Target, an SCP2 domain-containing protein from Actinomycetes: MTPAVLRDLVNADEALVRRGRLVRGTVRIDVGGERWYLTIEQGRIAEAGTEVPGGAQTRLSLSAGQEEWDAFWEAEPRPGHHDLMALLRRRVLTVEGDTHLFMSHLRYIKDVLEKPRSVATRRIPS

Starting binder, a 79-residue miniprotein: MSEAEEIINSKVAYVLTLEKTKKYLIKQIKELEKELEKAGGEEAELVKKEIKDKKEQLADVLELIEFVKKEIKELKEKQ

The two are predicted to dock like this:
Amino acid sequence: MTPAVLRDLVNADEALVRRGRLVRGTVRIDVGGERWYLTIEQGRIAEAGTEVPGGAQTRLSLSAGQEEWDAFWEAEPRPGHHDLMALLRRRVLTVEGDTHLFMSHLRYIKDVLEKPRSVATRRIPS
Amino acid sequence: MSEAEEIINSKVAYVLTLEKTKKYLIKQIKELEKELEKAGGEEAELVKKEIKDKKEQLADVLELIEFVKKEIKELKEKQ
């Protein structure tokens, strides 16, 4: 999973883009020691990468350990690993910056960050 | 100012931000309800879904407000 793949998954979902139409700004995601920068314009990810975008300040950062993101991105996450609010209550997700932006658009941000689940390998019961 | 007092002050500031978000979401829901009154057919169904999503976000904000307030109370009792 890369920021560019995440961008393409989000932008292909027009219902999600519409839901986020009031969201603009750059969001940083800390993933396994790697920093992902997503520049959002009216719900569409205009730029996605691992380097700080030029001309824009990061409005919001979401940080968790790699193991928490791995669990969150499973196709069917376990309870307590499935929802950003659960990660916040367990204190394994740190939100810094414009927390008003985060909480005002929590469902949009959650659905963006859940997109890696759509390409996750499902466990096959034997 | 002690480290504990700094943490408490930071959490109080966070609660104030969450209260601002609560007011914003209430306003957005009211605006969407006005749009619903004028909407028909498929547009009305889209607006209803947005209202549902905003109400769920509001519920999440309310839970977080109570959670952080509890943390503040616990930290003050330890001082």

The site on the target comprised a largely nonpolar patch (M85, L88, M103, L106), the polar residues T99, H100 and S104, and a basic rim (R19, R21, R89, R91, R107, K110). The binder's first helix lay along target residues T99 to S104, while its second crossed the patch and presented acidic side chains to the rim. All structures and binding outcomes described here were computed, and none was measured.

The variant T21->S + E71->A ranked worse than the starting design. In the first helix, T21 had hydrogen-bonded to target H100 and packed against H100, M103 and S104; in the second, E71 had formed a salt bridge with target R91. Serine lacks threonine's methyl group and alanine has no charge, so either loss could have mattered, but no reliable pose was obtained.

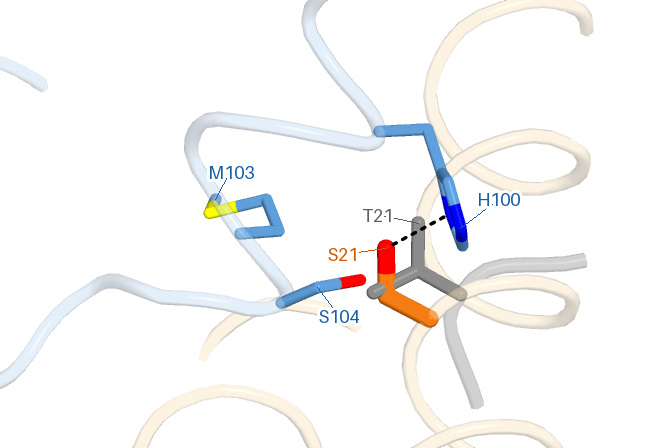
T21->S beside target H100, M103 and S104, with the old side chain in gray, the new one in orange and target residues in blue. Throughout, dashed lines are the polar contacts of just the one model drawn; a bond that most other predictions lack is treated as absent in the text.

Q28->E also underperformed the starting design in silico. This first-helix glutamine had only grazed target L22, and the variant could not be placed with confidence. So marginal a contact did not explain the result.

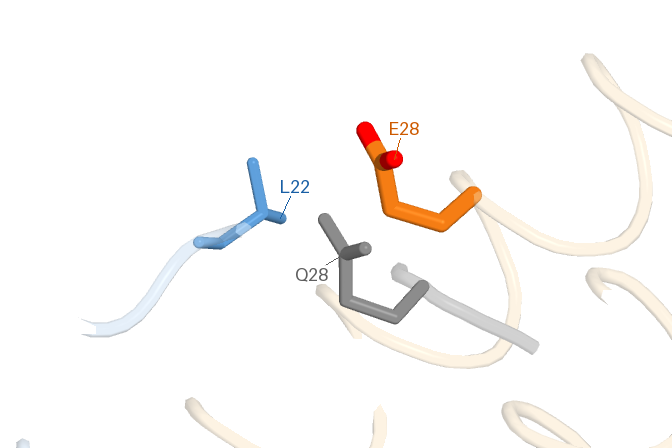
Q28->E near target L22.

D60->E + F67->M, both in the second helix, ranked better and became the working design. D60 had packed against target M85 and L106. The longer glutamate kept L106 and reached K110 to form a salt bridge, although it lay near the like-charged target D83. M67 made no steady contact where phenylalanine had rested on target R89. The added reach toward the basic rim was a plausible benefit, but neighbouring contacts also rearranged, and neither substitution was tested alone.

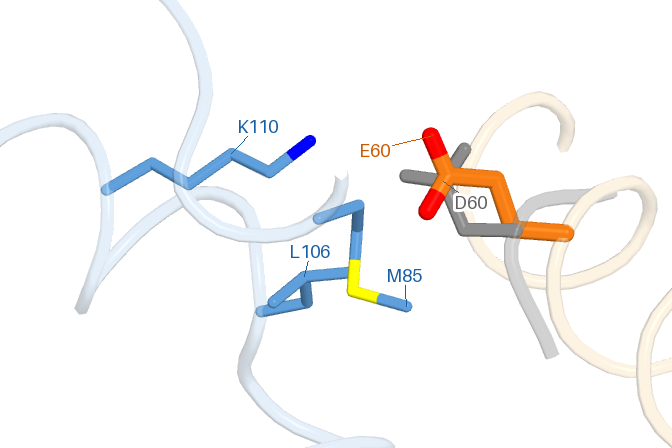
D60->E with target M85, L106 and K110.

Q57->A outperformed the working design by a wide margin in silico and was carried forward. From the middle of the second helix, the glutamine had hydrogen-bonded to the target backbone at S104, L106 and R107. Alanine merely packed against L106, while binder E60 gained a salt bridge with target R89. A small side chain may have let the helix seat more favorably, outweighing the lost hydrogen bonds.

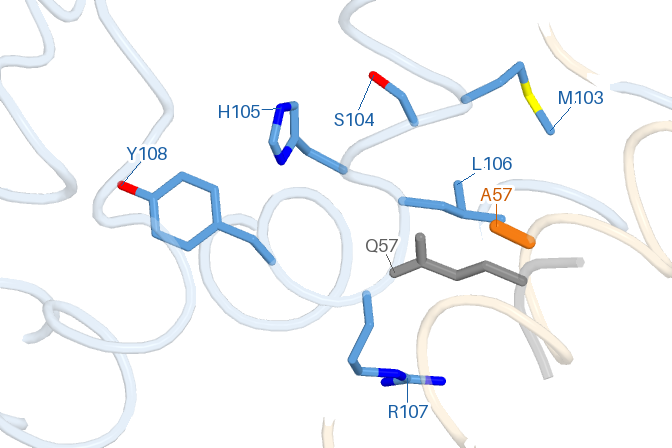
Q57->A against the target segment from M103 to Y108.

With Y14->S + T21->Q, the design ranked far worse. These first-helix substitutions removed the ring that had packed on target T99 and lengthened the side chain that had fitted against target H100 and M103. No dependable pose emerged, and this variant could not separate the two effects.

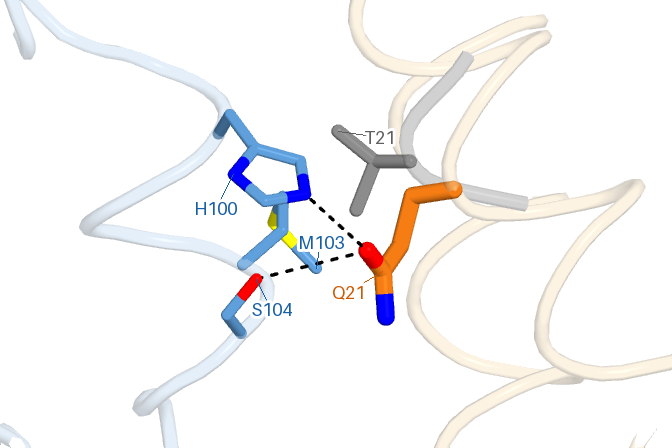
T21->Q beside target H100, M103 and S104.

E60->K + V61->T underperformed in silico. Lysine still packed against target M85 and L106, but the charge reversal gave up the salt bridges with target R89 and K110. At the next position, threonine only brushed target M103, on which valine had packed. A positive charge among basic residues seemed the likelier liability, though this pair alone could not establish it.

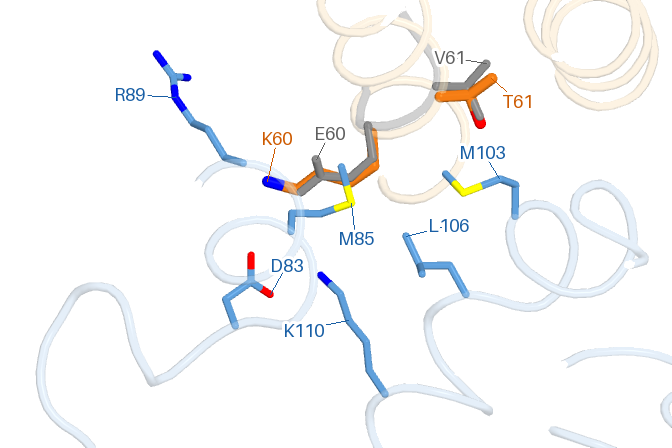
E60->K + V61->T among target D83, M85, R89, M103, L106 and K110.

A much worse ranking followed L18->A + D53->E. In the first helix, alanine packed on target M103, which leucine had scarcely touched. In the second, glutamate preserved the salt bridge with target R19 but not the packing on R107. The pose shifted, and despite new contacts elsewhere, binder K54 lost a hydrogen bond to the target S104 backbone and binder E60 its bridge to R89. Either substitution might have disturbed the alignment.

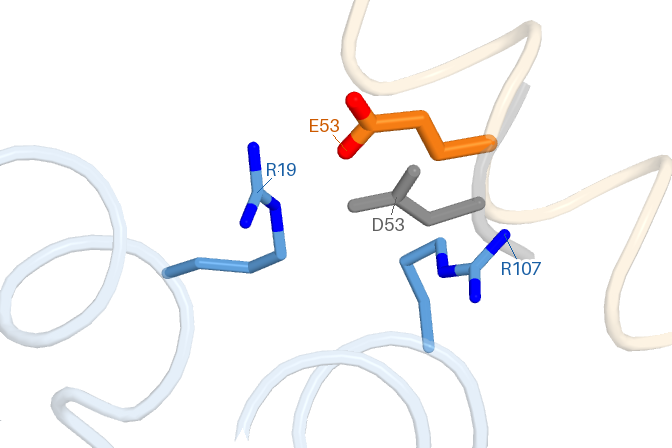
D53->E with target R19 and R107.

A57->L + E71->W ranked far below the working design. Leucine restored bulk where alanine had packed on target L106, and tryptophan removed the charge that paired with target R91. Crowding at position 57 would agree with the earlier gain from alanine, but with two substitutions and no trustworthy pose, this remained conjecture.

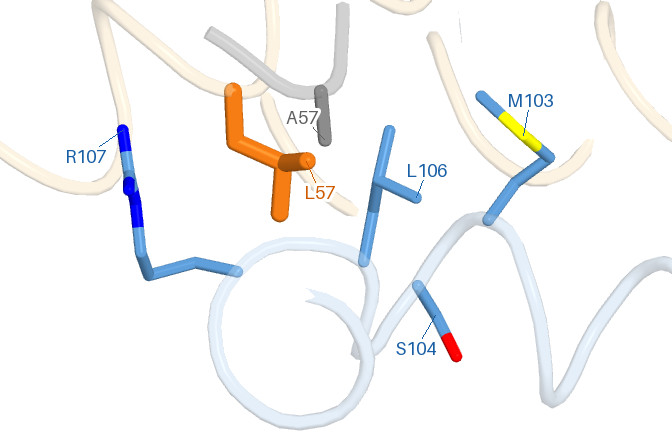
A57->L near target M103, S104, L106 and R107.

V61->F underperformed heavily in silico. Valine had packed only on target M103, whereas the ring reached M85, F102 and L106 as well. However, binder Y24 lost its contact with target S104, and binder L64 its contact with M103. The ring suited the patch chemically but was probably too large, gaining its own contacts at the expense of the surrounding fit.

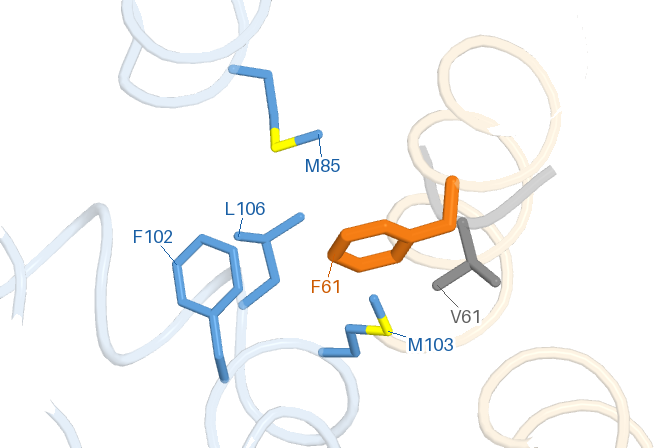
V61->F against target M85, F102, M103 and L106.

The single substitution Y24->E likewise ranked far worse. The first-helix tyrosine had lain against target H100 and S104, while glutamate made only glancing contact with H100. This surface appeared to need the broad packing of a ring, which a flexible acid could not supply.

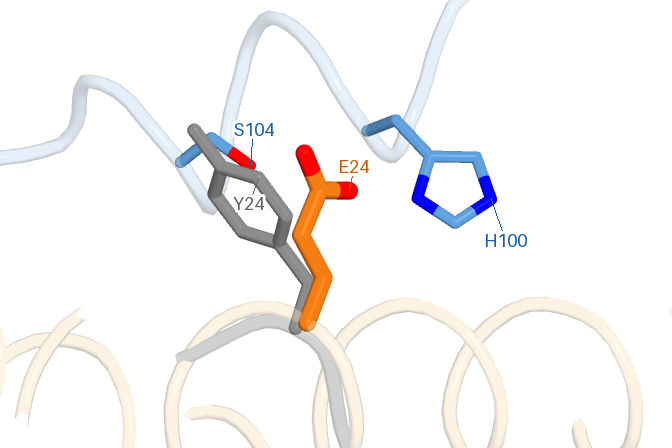
Y24->E beside target H100 and S104.

L64->K ranked worse than the working design. From the second helix, leucine had packed against target M85, L88 and M103, and lysine held none of these steadily. A charged side chain was presumably a poor match for this nonpolar surface.

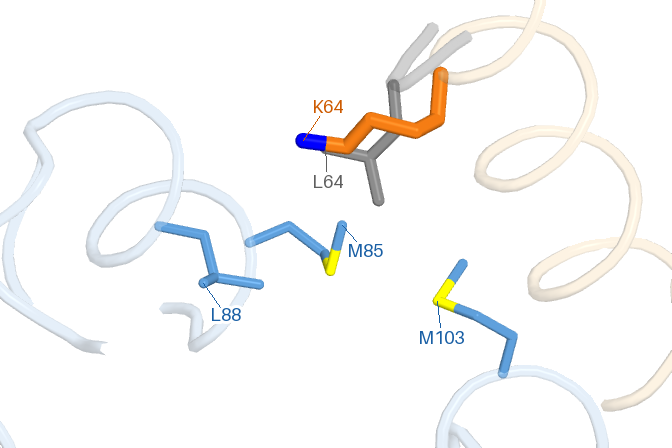
L64->K facing target M85, L88 and M103.

On its own, T21->Q underperformed markedly in silico. Glutamine hydrogen-bonded to target T99 instead of H100 and gave up threonine's packing on H100 and M103. Binder Y14, Y24 and L64 also lost contacts, suggesting that the longer side chain unsettled the wider interface. This substitution could thus have accounted for the earlier result with Y14->S, leaving the serine's effect unknown.

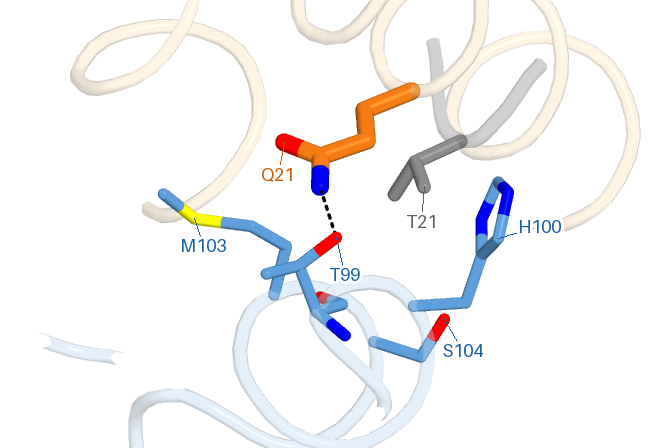
T21->Q with target T99, H100, M103 and S104.

V61->T alone ranked better and became the working design. Threonine only skimmed target M103, and binder L64 lost its packing there too, so the contacts did not explain the gain. Threonine is about the size of valine, consistent with a site that disfavored phenylalanine's bulk. The result also pointed to E60->K as the harmful member of the earlier pair.

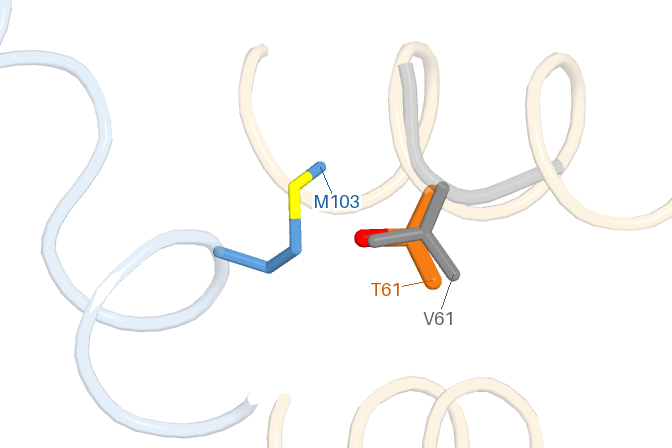
V61->T beside target M103.

T21->D + L46->W underperformed the new working design in silico. Aspartate retained threonine's contacts with target H100 and M103 and added a hydrogen bond to T99. In the second helix, tryptophan kept leucine's packing on target R18 and extended it to A15. The cost of partly burying a charge at position 21 may have outweighed these additions, although the tryptophan could also have been responsible.

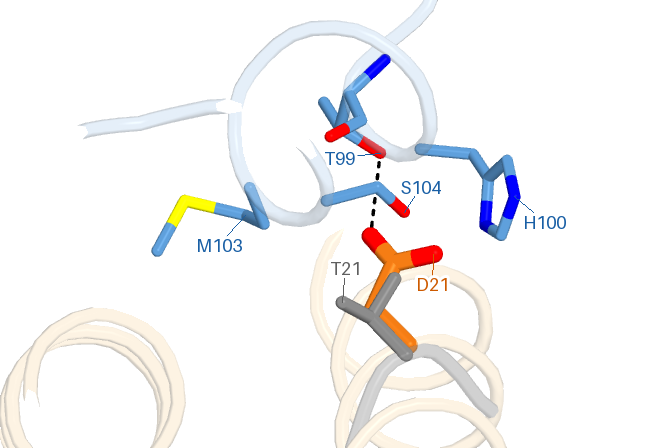
T21->D with target T99, H100, M103 and S104.

For L25->H + E56->Y, the ranking was far worse. In the first helix, histidine hydrogen-bonded to the target M103 backbone and packed on S104, both of which leucine had hardly touched. In the second, tyrosine traded salt bridges with target R107 and K110 for packing on L106 and K110 and a hydrogen bond to K110. Lost charge pairing was a plausible cause, though the histidine's share was unresolved.

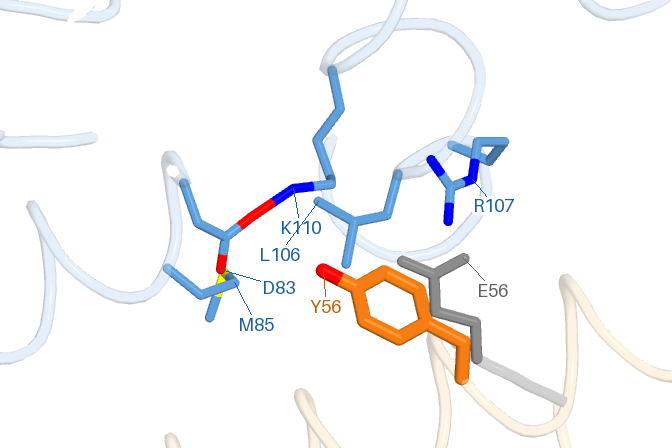
E56->Y among target D83, M85, L106, R107 and K110.

E56->I + E71->R ranked worse. Neither new side chain held a steady contact, so the bridges to target R107, K110 and R91 were lost, as was that between binder D53 and target R19. Removing one acid and reversing the charge of another probably made the second helix less complementary to the rim.

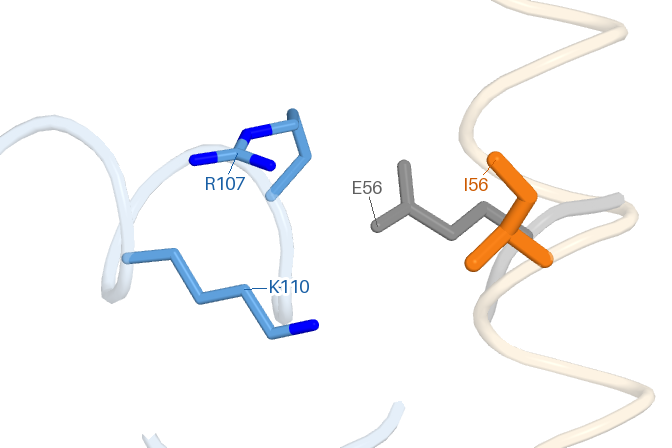
E56->I near target R107 and K110.

I7->V + L62->F left the ranking essentially unchanged and was not adopted. Neither the first-helix nor the second-helix position touched the target steadily, before or after substitution, which was consistent with the neutral result.

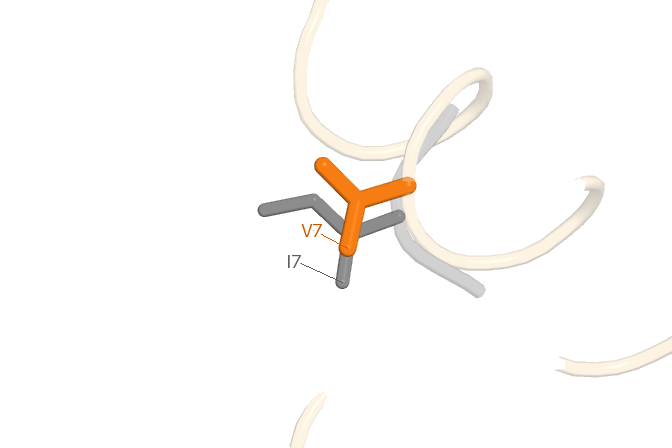
I7->V, with no target residue close enough to be drawn.

Y14->L + L64->Y outperformed the working design in silico and was kept. Leucine preserved the packing on target T99. At position 64, where leucine by then packed only on target L88, tyrosine spanned M85, L88 and M103. Binder M67 also gained packing on target L88, and binder E71 on R91. Fuller coverage of the nonpolar patch was a likely explanation, although the two substitutions were not separated.

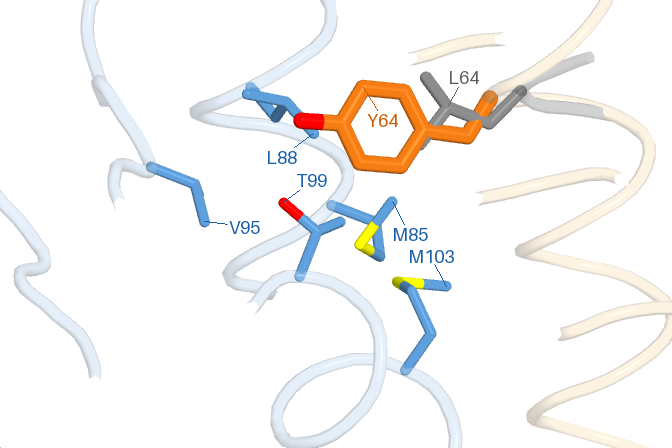
L64->Y with target M85, L88, V95, T99 and M103.

This variant was the best overall and ranked far better than the starting design, with a confidently predicted interface. It carried Y14->L + Q57->A + D60->E + V61->T + L64->Y + F67->M.

Final binder: MSEAEEIINSKVALVLTLEKTKKYLIKQIKELEKELEKAGGEEAELVKKEIKDKKEALAETLEYIEMVKKEIKELKEKQ

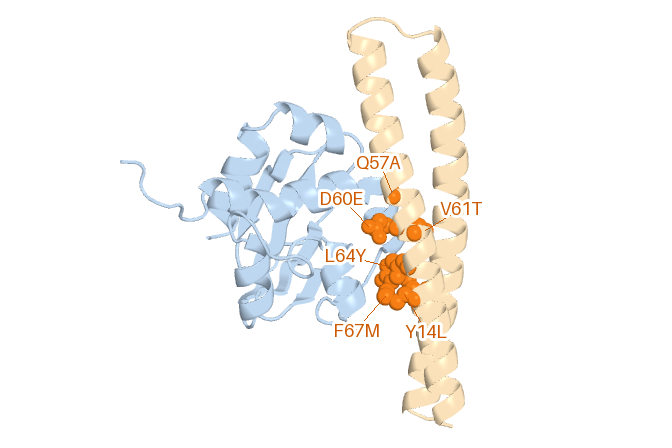
The final complex, with the target in pale blue, the binder in pale orange and side chains that differ from the start as orange spheres.

On the binder's first helix, the predictions favored a compact threonine at position 21 to hydrogen-bond with target H100 and pack on M103, and a tyrosine at 24 against target H100 and S104. Either leucine or tyrosine at 14 could cover target T99. On the second helix, they favored alanine at 57, a small residue such as threonine at 61, and a large, uncharged side chain at 64 over target M85, L88 and M103, supported by methionine at 67.

Around this centre, the modelled interface called for acids facing the target's basic rim: binder E50 with target R21, D53 with R19, E56 with R107 and K110, E60 with R89 and K110, E63 with R89, and E71 with R91. Support for these came from the structures and from paired substitutions, so their individual importance was less certain. The predictions argued against glutamine at 21 or 57, an acid at 24, a bulky ring at 61, and positive charge at 60 or 64. Extra contacts did not in themselves improve predicted binding, which appeared to depend more on side chains whose size and charge let both helices sit well against the target.